# Designing a minibinder against a Spirosoma antitoxin

The target was an antitoxin from Spirosoma, possibly a single domain of the protein. Its site combined a largely nonpolar helical face, a strand region bearing several lysines, and a further helix rich in methionine and leucine.

Target sequence: MSIMENLTMNEFRRQVGEYINQTYYAEKAFVLTKGEKKVAALVPMAMLNRMTELEAFYAQTLADKTPINSSDSEATETNQEAAS

Starting binder, 93 residues: SELKEELLEDVDDTVEIAKLIIENADGDGKEIKAIAVLFLGASPIKTVKKIQKAMQKAAELVKKGKSKKDVTAELVKRVRDILKKFVKELLSN

Computed backbone of the complex, before any changes:
């Protein structure tokens, strides 16, 4: 199970190259934070490509009106404003 | 109003992250080709891919000998434009 690590913007600024290398070589994923605010996620391109495929599948599933069971428990990190 | 101001703050944060990455990447940007930034709150995958492509172009321009400072300024403008268009579309729904 992959878990995204929290990474403050201050730490990222101090060691940008290090975290780029961890994402590039170790395929790690980070949630960038500014205080309590989650600003962005630094991820390998494979993850973005996979999400692109899942997004297309999800959009087609919604058009068929088939409920997707797991959206509530896994997508709580950004809260309701992102759930449109 | 408050939503617009919050989204514009998110744009500024996103632009800073893109700037930090390009300033700290190798001159040919190979790391940028292998990583992406998912900008939480407002960015669909298509918008993220546009930003990633802009970052790749910035890395190529630096390789061609353009000033890193000038390329970074151009990248900032392009990323901001991409995000402002997305925010405008979001608010019109």
């Amino acid at each position: 199970m992959s878990i995204m690590e929290n990474l403050t913007m201050n730490e990222f600024r101090r060691q940008v190259g290090e975290y780029i290398n961890q994402t590039y070589y170790a395929e790690k994923a980070f949630v960038l934070t500014k205080g309590e605010k989650k600003v962005a996620a630094l991820v390998p391109m494979a993850m973005l490509n996979r999400m692109t495929e899942l997004e297309a599948f999800y959009a087609q599933t919604l058009a068929d009106k088939t409920p997707i069971n797991s959206s509530d428990s896994e997508a709580t990190e950004t809260n309701q404003e992102a759930a449109s | 109003s408050e939503l617009k101001e919050e989204l514009l703050e998110d744009v500024d944060d996103t632009v800073e992250i893109a700037k930090l990455i390009i300033e700290n990447a190798d001159g040919d940007g190979k790391e940028i080709k292998a990583i992406a930034v998912l900008f939480l709150g407002a960015s669909p995958i298509k918008t993220v891919k546009k930003i990633q492509k802009a970052m790749q172009k910035a890395a190529e321009l630096v390789k061609k000998g353009k000033s890193k400072k000038d390329v970074t300024a151009e990248l900032v403008k392009r990323v901001r434009d991409i995000l402002k268009k997305f925010v405008k579309e979001l608010l019109s729904n």

All structures and outcomes were computed, so every statement about binding is a prediction from a modelled interface, not a measurement. Each trial changed binder residues in the best design so far and was compared with that design.

## The binder's strand and surrounding helices

Trial 1 made K33->A in helix 2, V37->I in the strand and K49->Y in helix 3, and predicted affinity was essentially unchanged. The tyrosine lay against target M45 and L48 and hydrogen-bonded to target N49, where lysine had only grazed target T52. However, I37 loosened valine's contact with target A41, possibly offsetting that gain, and position 33 remained marginal. The starting design was retained.

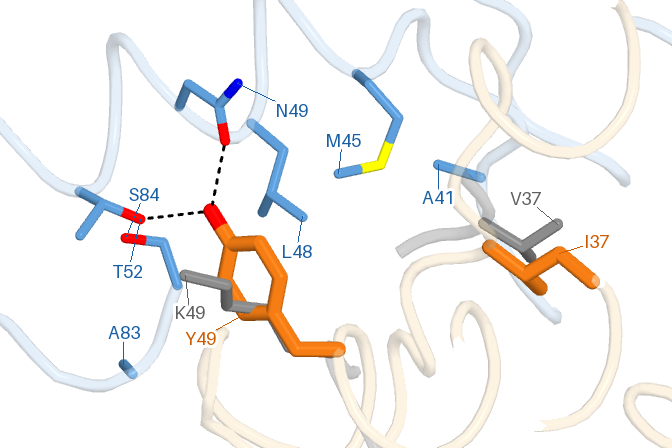
K49->Y and V37->I near target A41, M45, L48 and N49, with old side chains gray, new ones orange and target residues blue. The close-ups each come from a single predicted structure, whose polar contacts are dashed; the text counts only contacts that most of the models share.

Trial 2 combined I17->T and L20->S in helix 1 with L38->E in the strand, and was expected to reduce affinity sharply. No reliable pose emerged. Binder I17 had rested on target M9 and L32, and binder L20 on target F12, R13 and V16, so small polar replacements probably removed important hydrophobic contact.

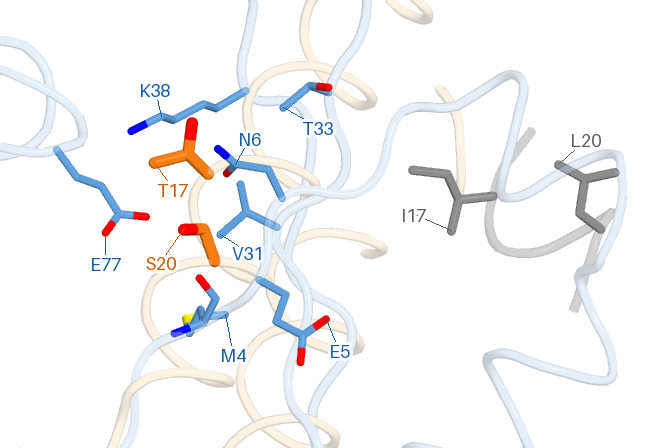
I17->T and L20->S, with the variant laid onto the earlier pose and target M4, E5, N6 and V31 drawn.

In trial 3, E16->D, L20->I and L38->W were predicted to make binding much weaker. Binder D16 kept the salt bridge to target R13, I20 kept leucine's partners, and W38 pressed more closely against target A40. These contacts did not explain the loss.

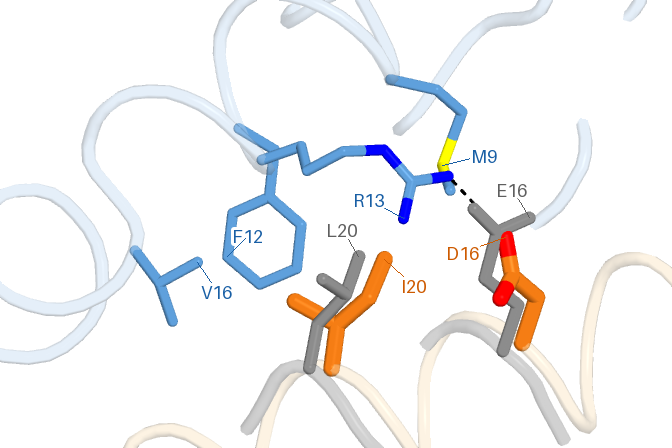
L20->I and E16->D beside target M9, F12, R13 and V16.

Trial 4 introduced D13->R in helix 1, L38->A and I45->A in helix 3, giving a large expected drop in affinity. The complex could not be modelled with confidence. Arginine reversed the charge that had paired with target K34, while A45 lacked the bulk with which isoleucine had covered target M51, T52 and E55.

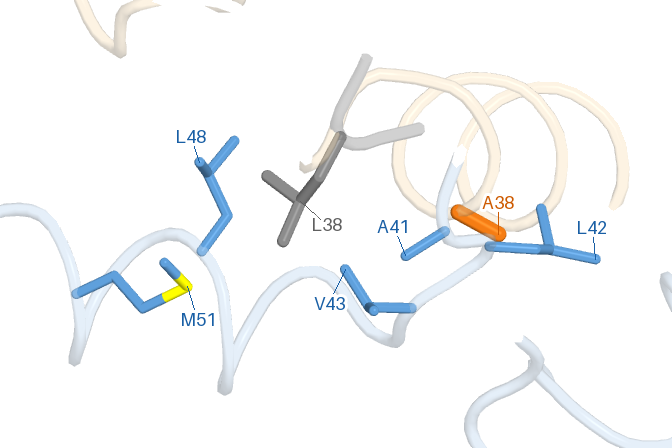
L38->A, with the variant laid onto the earlier pose, near target A41, V43, L48 and M51.

The variant in trial 5, with I35->M and A36->S in the strand and I45->L, was predicted to bind about as tightly as before. Two previously marginal positions engaged: M35 reached target I20, T23 and L42, and S36 touched target L48 and formed a backbone hydrogen bond with target V43. Binder L45 kept isoleucine's partners. The added contacts brought no evident benefit, and the changes were not kept.

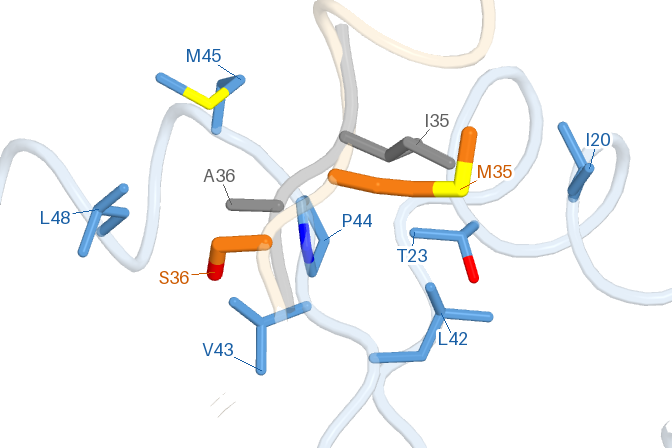
I35->M and A36->S among target I20, T23, L42, V43 and L48.

Trial 6 made I35->L, A36->Y and the loop change P44->H, which together were expected to reduce affinity. Both strand residues still only brushed target A41 to V43, and H44 lost proline's faint contact with target E55. The tyrosine thus added bulk without useful contact, although the cause of the decline was unclear.

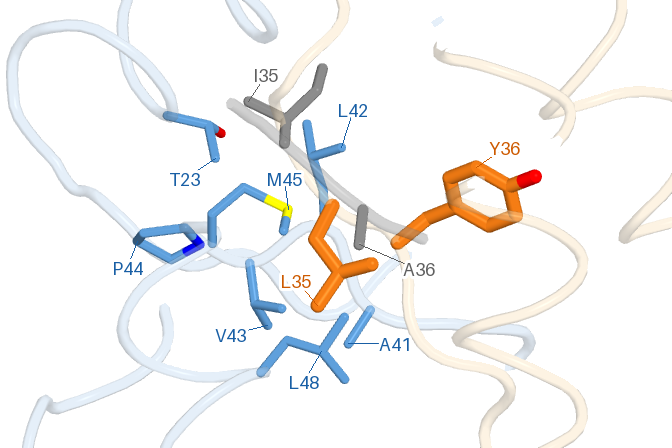
I35->L and A36->Y alongside target A41, L42, V43 and M45.

## Binder position 13 and the strand

With D13->E, E16->Q and A36->R, the variant in trial 7 was predicted to bind far more weakly. It had no dependable pose. Glutamate preserved the charge at position 13 but lengthened its reach, glutamine could not form the salt bridge to target R13, and arginine brought a charge to a nonpolar stretch. Any of these could have contributed.

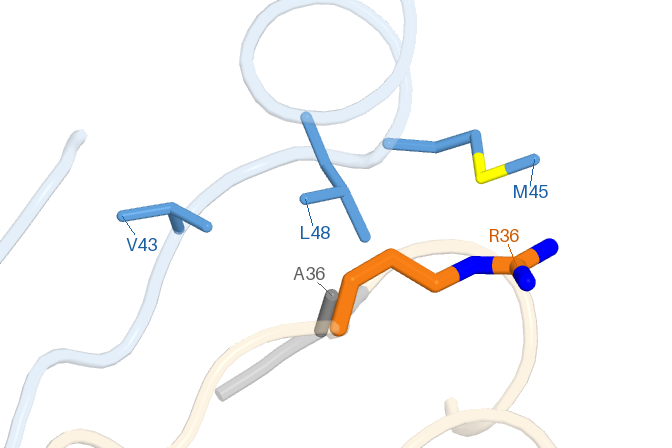
A36->R near target V43, M45 and L48.

Trial 8 tested D13->K, I35->F and A36->E, and expected affinity fell steeply. The binder's placement was uncertain. Lysine would probably repel target K34, aspartate's former partner, while the larger F35 and charged E36 may have fitted poorly near target L42.

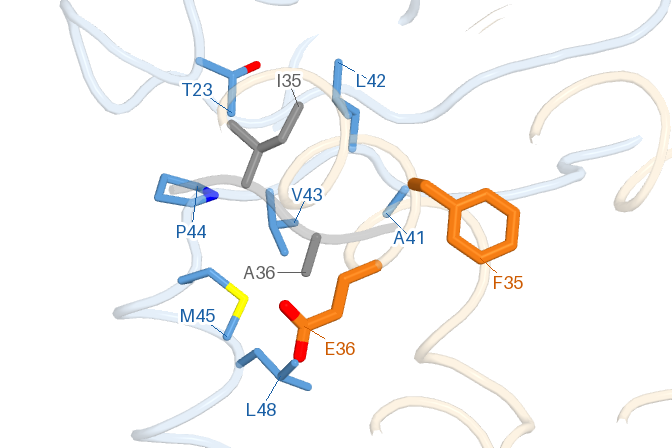
I35->F and A36->E, with the variant laid onto the earlier pose, near target T23, L42 and V43.

Trial 9 brought together D13->W, I17->T and, in helix 2, A34->L, and was predicted to weaken binding greatly. No convincing complex formed. Binder A34 had made no stable contact, so the likelier causes were loss of the salt bridge to target K34 and reduced nonpolar cover of target M9 and L32.

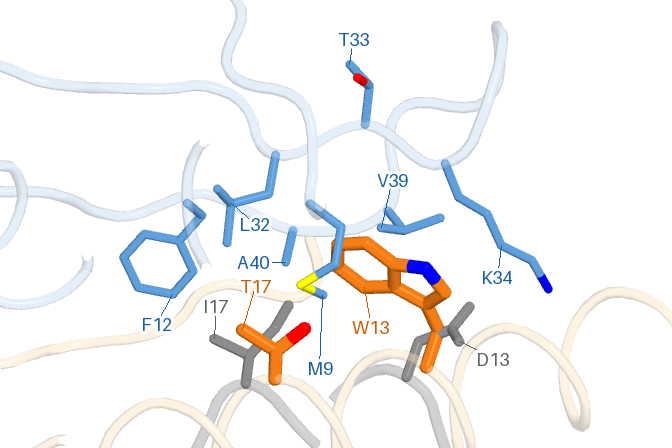
D13->W and I17->T near target M9, L32, K34 and V39.

In trial 10, D13->P, A36->V and the helix 3 change Q52->R were expected to reduce affinity severely. The pose was again unreliable. Proline removed the charge facing target K34 and, lacking a backbone amide hydrogen, may have distorted helix 1. The effects of the other two changes could not be separated.

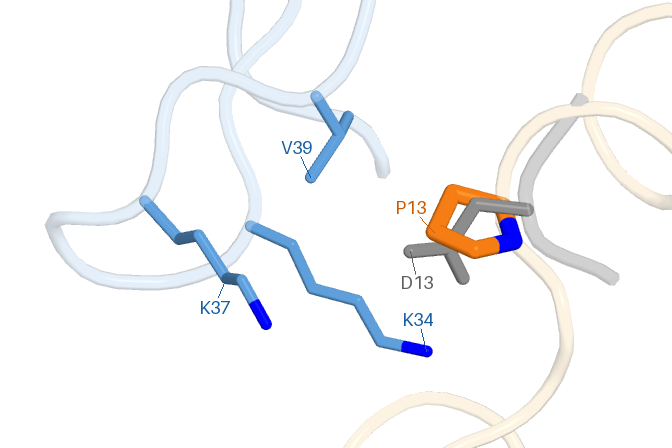
D13->P beside target K34, K37 and V39.

## Helix 3, the strand and the target's nonpolar faces

Weaker binding was predicted for trial 11, which made L38->W, V48->L and Q52->R. Binder L48 still met target L48, but R52 also turned to that leucine, leaving target M45, which glutamine had contacted. Binder W38 only skimmed target V39 and A40, and binder E31 lost target I20. The three larger side chains may have disturbed the fit.

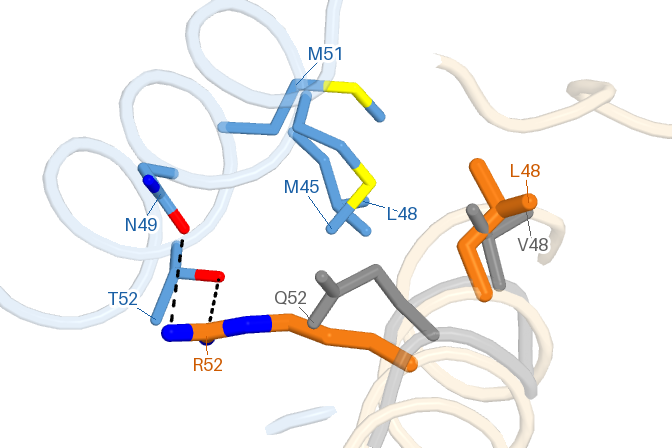
Q52->R and V48->L near target M45, L48 and T52, with the old binder laid onto the new pose.

Trial 12 made I17->S, I45->V and Q52->I, with a large predicted loss of affinity. No trustworthy pose was obtained. Serine offered little to target M9 and L32, and valine shortened the side chain facing target M51. As with both threonine variants, a polar residue at position 17 accompanied loss of the pose.

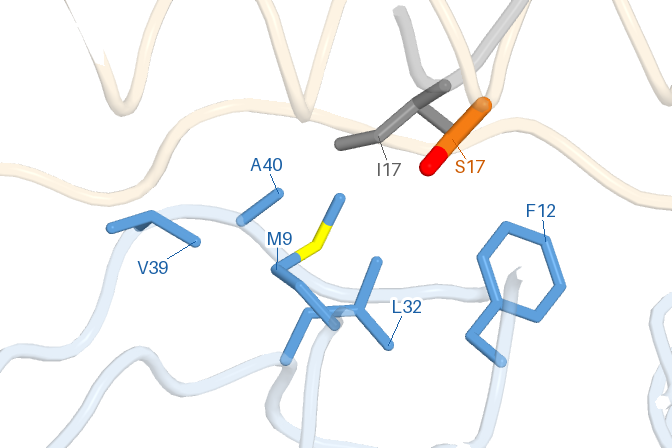
I17->S near target M9, F12 and L32.

Trial 13 combined L38->I, P44->N and I45->L, and was expected to enhance affinity. Whereas leucine had only grazed target A40, I38 formed a backbone hydrogen bond with target A41 and nestled against target V43 and M51. Binder N44 made no lasting contact, and L45 kept target M51 and E55 but lost T52. Because β-branched residues favor strands, I38 plausibly helped the two backbones pair, though it was not tested alone. This variant became the best design so far.

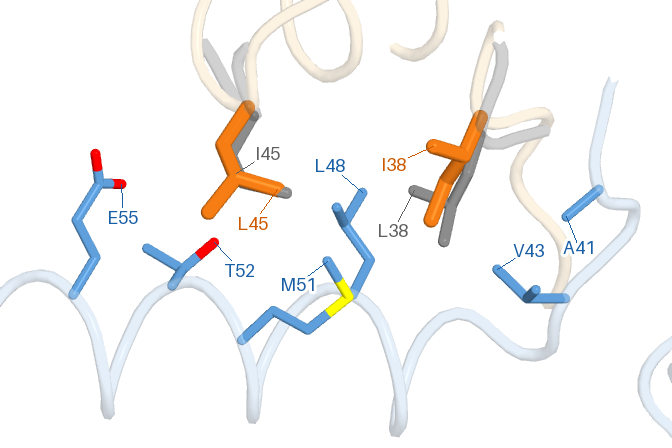
I45->L and L38->I against target A41, V43, M51 and E55.

In trial 14, L20->M and I21->W in helix 1, with K30->V in helix 2, were predicted to weaken binding. M20 and W21 kept their predecessors' partners, and V30 lost a faint contact with target Y24 and Y25. Binder K33 gained target I20, Y24 and Y25, but binder E31 lost target I20, and binder A34 lost target Y24 and its backbone hydrogen bond to target M45. The bulky tryptophan may have displaced helix 2.

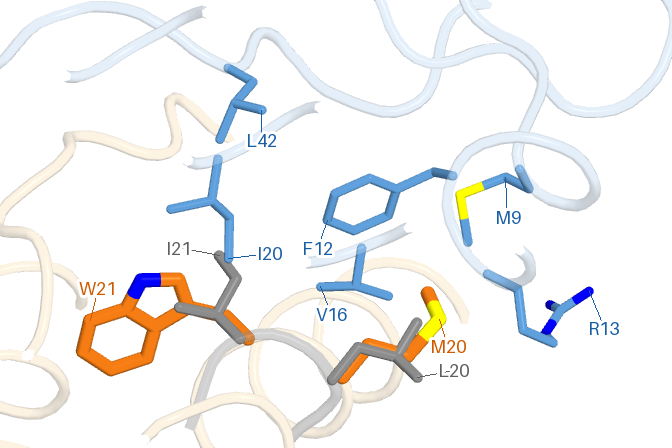
L20->M and I21->W beside target F12, R13, V16 and I20.

Trial 15 introduced D10->G in helix 1, A34->Q and I38->E, and was expected to reduce affinity substantially. Glycine gave up the salt bridge to target K37, while Q34 preserved alanine's contacts. E38 kept the backbone bond to target A41 but lost target V43 and M51, nonpolar partners unsuited to a carboxylate. The pose shifted, separating binder A36 from target L48 and breaking the backbone bond between binder L40 and target V39.

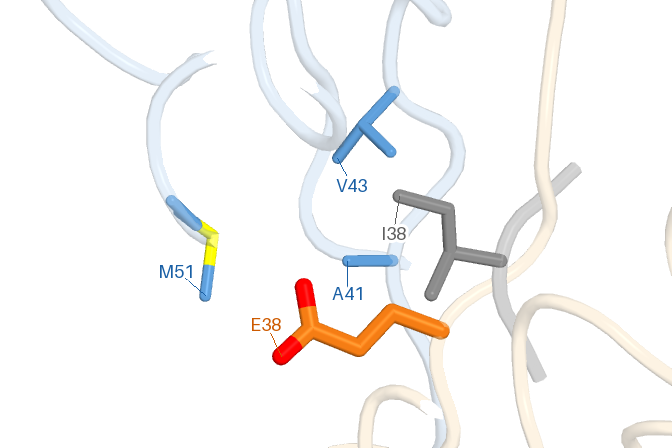
I38->E near target A41, V43 and M51.

## Binder position 49 and helix 2

The variant in trial 16, carrying N24->E in helix 1 with V48->A and K49->Y, was predicted to bind more tightly. E24 extended asparagine's contact with target V16 to G17 and I20, and A48 still touched target L48. Lysine had met only target T52, whereas Y49 spread across target M45, L48 and T52 and hydrogen-bonded to N49 and T52. Binder I17 also gained target F12. Since the same tyrosine had brought no net gain in trial 1, its setting probably mattered. All three changes were carried forward.

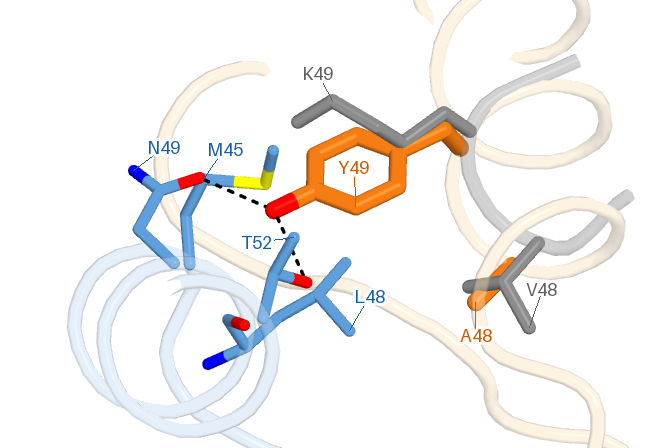
K49->Y and V48->A against target M45, L48, N49 and T52.

Trial 17 made E31->K and A34->S in helix 2, plus Y49->F, and left expected affinity about level. K31 kept target Y24 and traded contact with target I20 for a hydrogen bond to N21, while S34 behaved like alanine. F49 retained the ring's contacts without its hydrogen bonds, suggesting that the hydroxyl was dispensable or its loss compensated. The variant was not adopted.

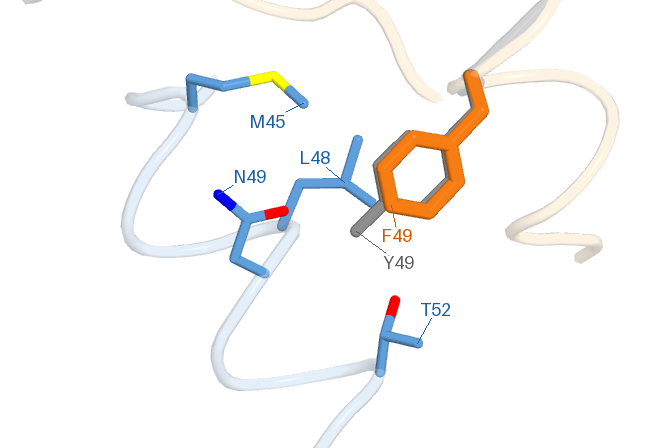
Y49->F beside target M45, L48, N49 and T52.

Much weaker binding was predicted for trial 18, which tested K30->F, the strand change F39->K and Y49->L. F30 reached target I20, but K39 lost phenylalanine's slight contact with target V39. L49 kept only target L48 and made no hydrogen bonds, and several helix 1 contacts also disappeared. Comparison with F49 suggested that the ring's breadth mattered, although the other changes could have contributed.

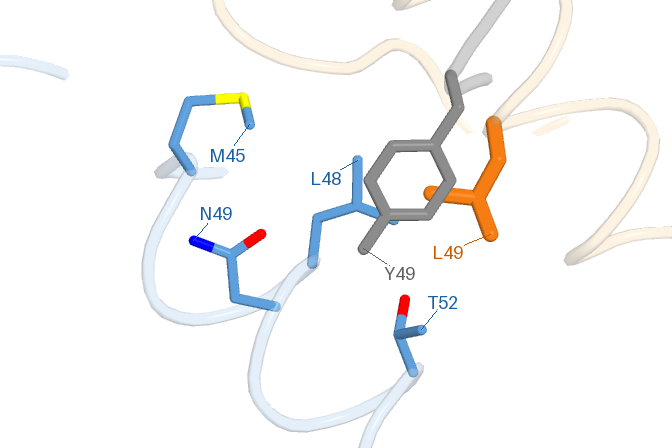
Y49->L beside target M45, L48, N49 and T52.

Trial 19 combined E31->K, V37->I and Q52->H, and was expected to enhance affinity. K31 kept glutamate's contacts with target I20 and Y24, added Y25 and hydrogen-bonded to N21, consistent with lysine's long chain lying well against aromatic rings. Binder I37 remained peripheral, H52 kept target M45, and binder I21 gained target F12. E31->K and V37->I had each appeared in a neutral trial, so no single change could be credited. All three were kept.

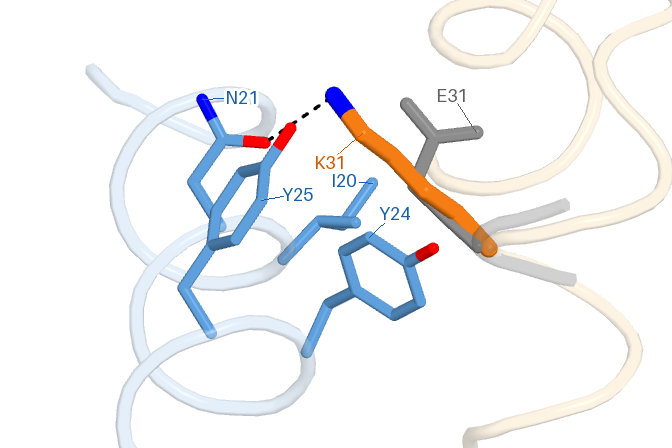
E31->K among target I20, N21, Y24 and Y25.

## What this target wants from a binder

The best design overall came from trial 19 and was predicted to bind far more tightly than the starting design, with a confidently modelled interface. It carried N24->E, E31->K, V37->I, L38->I, P44->N, I45->L, V48->A, K49->Y and Q52->H.

Final binder: SELKEELLEDVDDTVEIAKLIIEEADGDGKKIKAIAIIFLGASNLKTAYKIHKAMQKAAELVKKGKSKKDVTAELVKRVRDILKKFVKELLSN

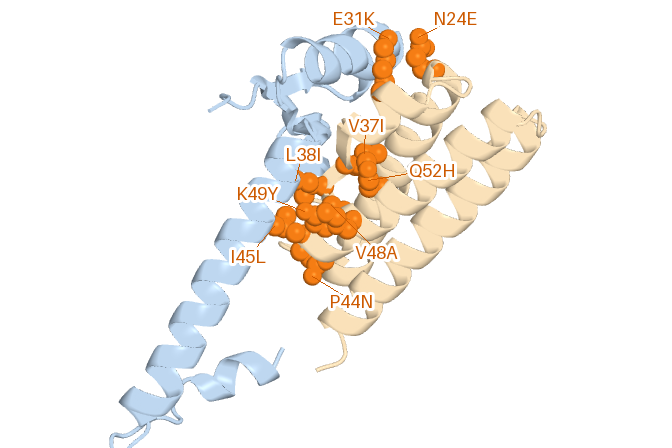
The final complex, with the target pale blue, the binder pale orange and side chains differing from the start shown as orange spheres.

Because changes were always tested in groups, the preferences at individual positions remained inferences. In helix 1, the predictions favored acidic binder residues E9 and D10 opposite target K37, D13 opposite target K34 and E16 opposite target R13. Beside them, they favored aliphatic I17, L20 and I21 over target M9, F12, V16, I20 and L32, with E24 extending the contact.

In helix 2 and the strand, the favored design placed K31 against target Y24 and Y25, and made backbone hydrogen bonds from binder positions 34, 36, 38 and 40 to target M45, V43, A41 and V39, respectively. Isoleucine suited position 38, facing target V43 and M51. In helix 3, the predictions favored leucine at 45 against target M51 and an aromatic ring at 49 across target M45, L48 and T52, while alanine sufficed at 48.

They argued against replacing binder D13, placing small polar residues at 17 or 20, putting glutamate or tryptophan at 38, and introducing bulky or charged side chains at 36.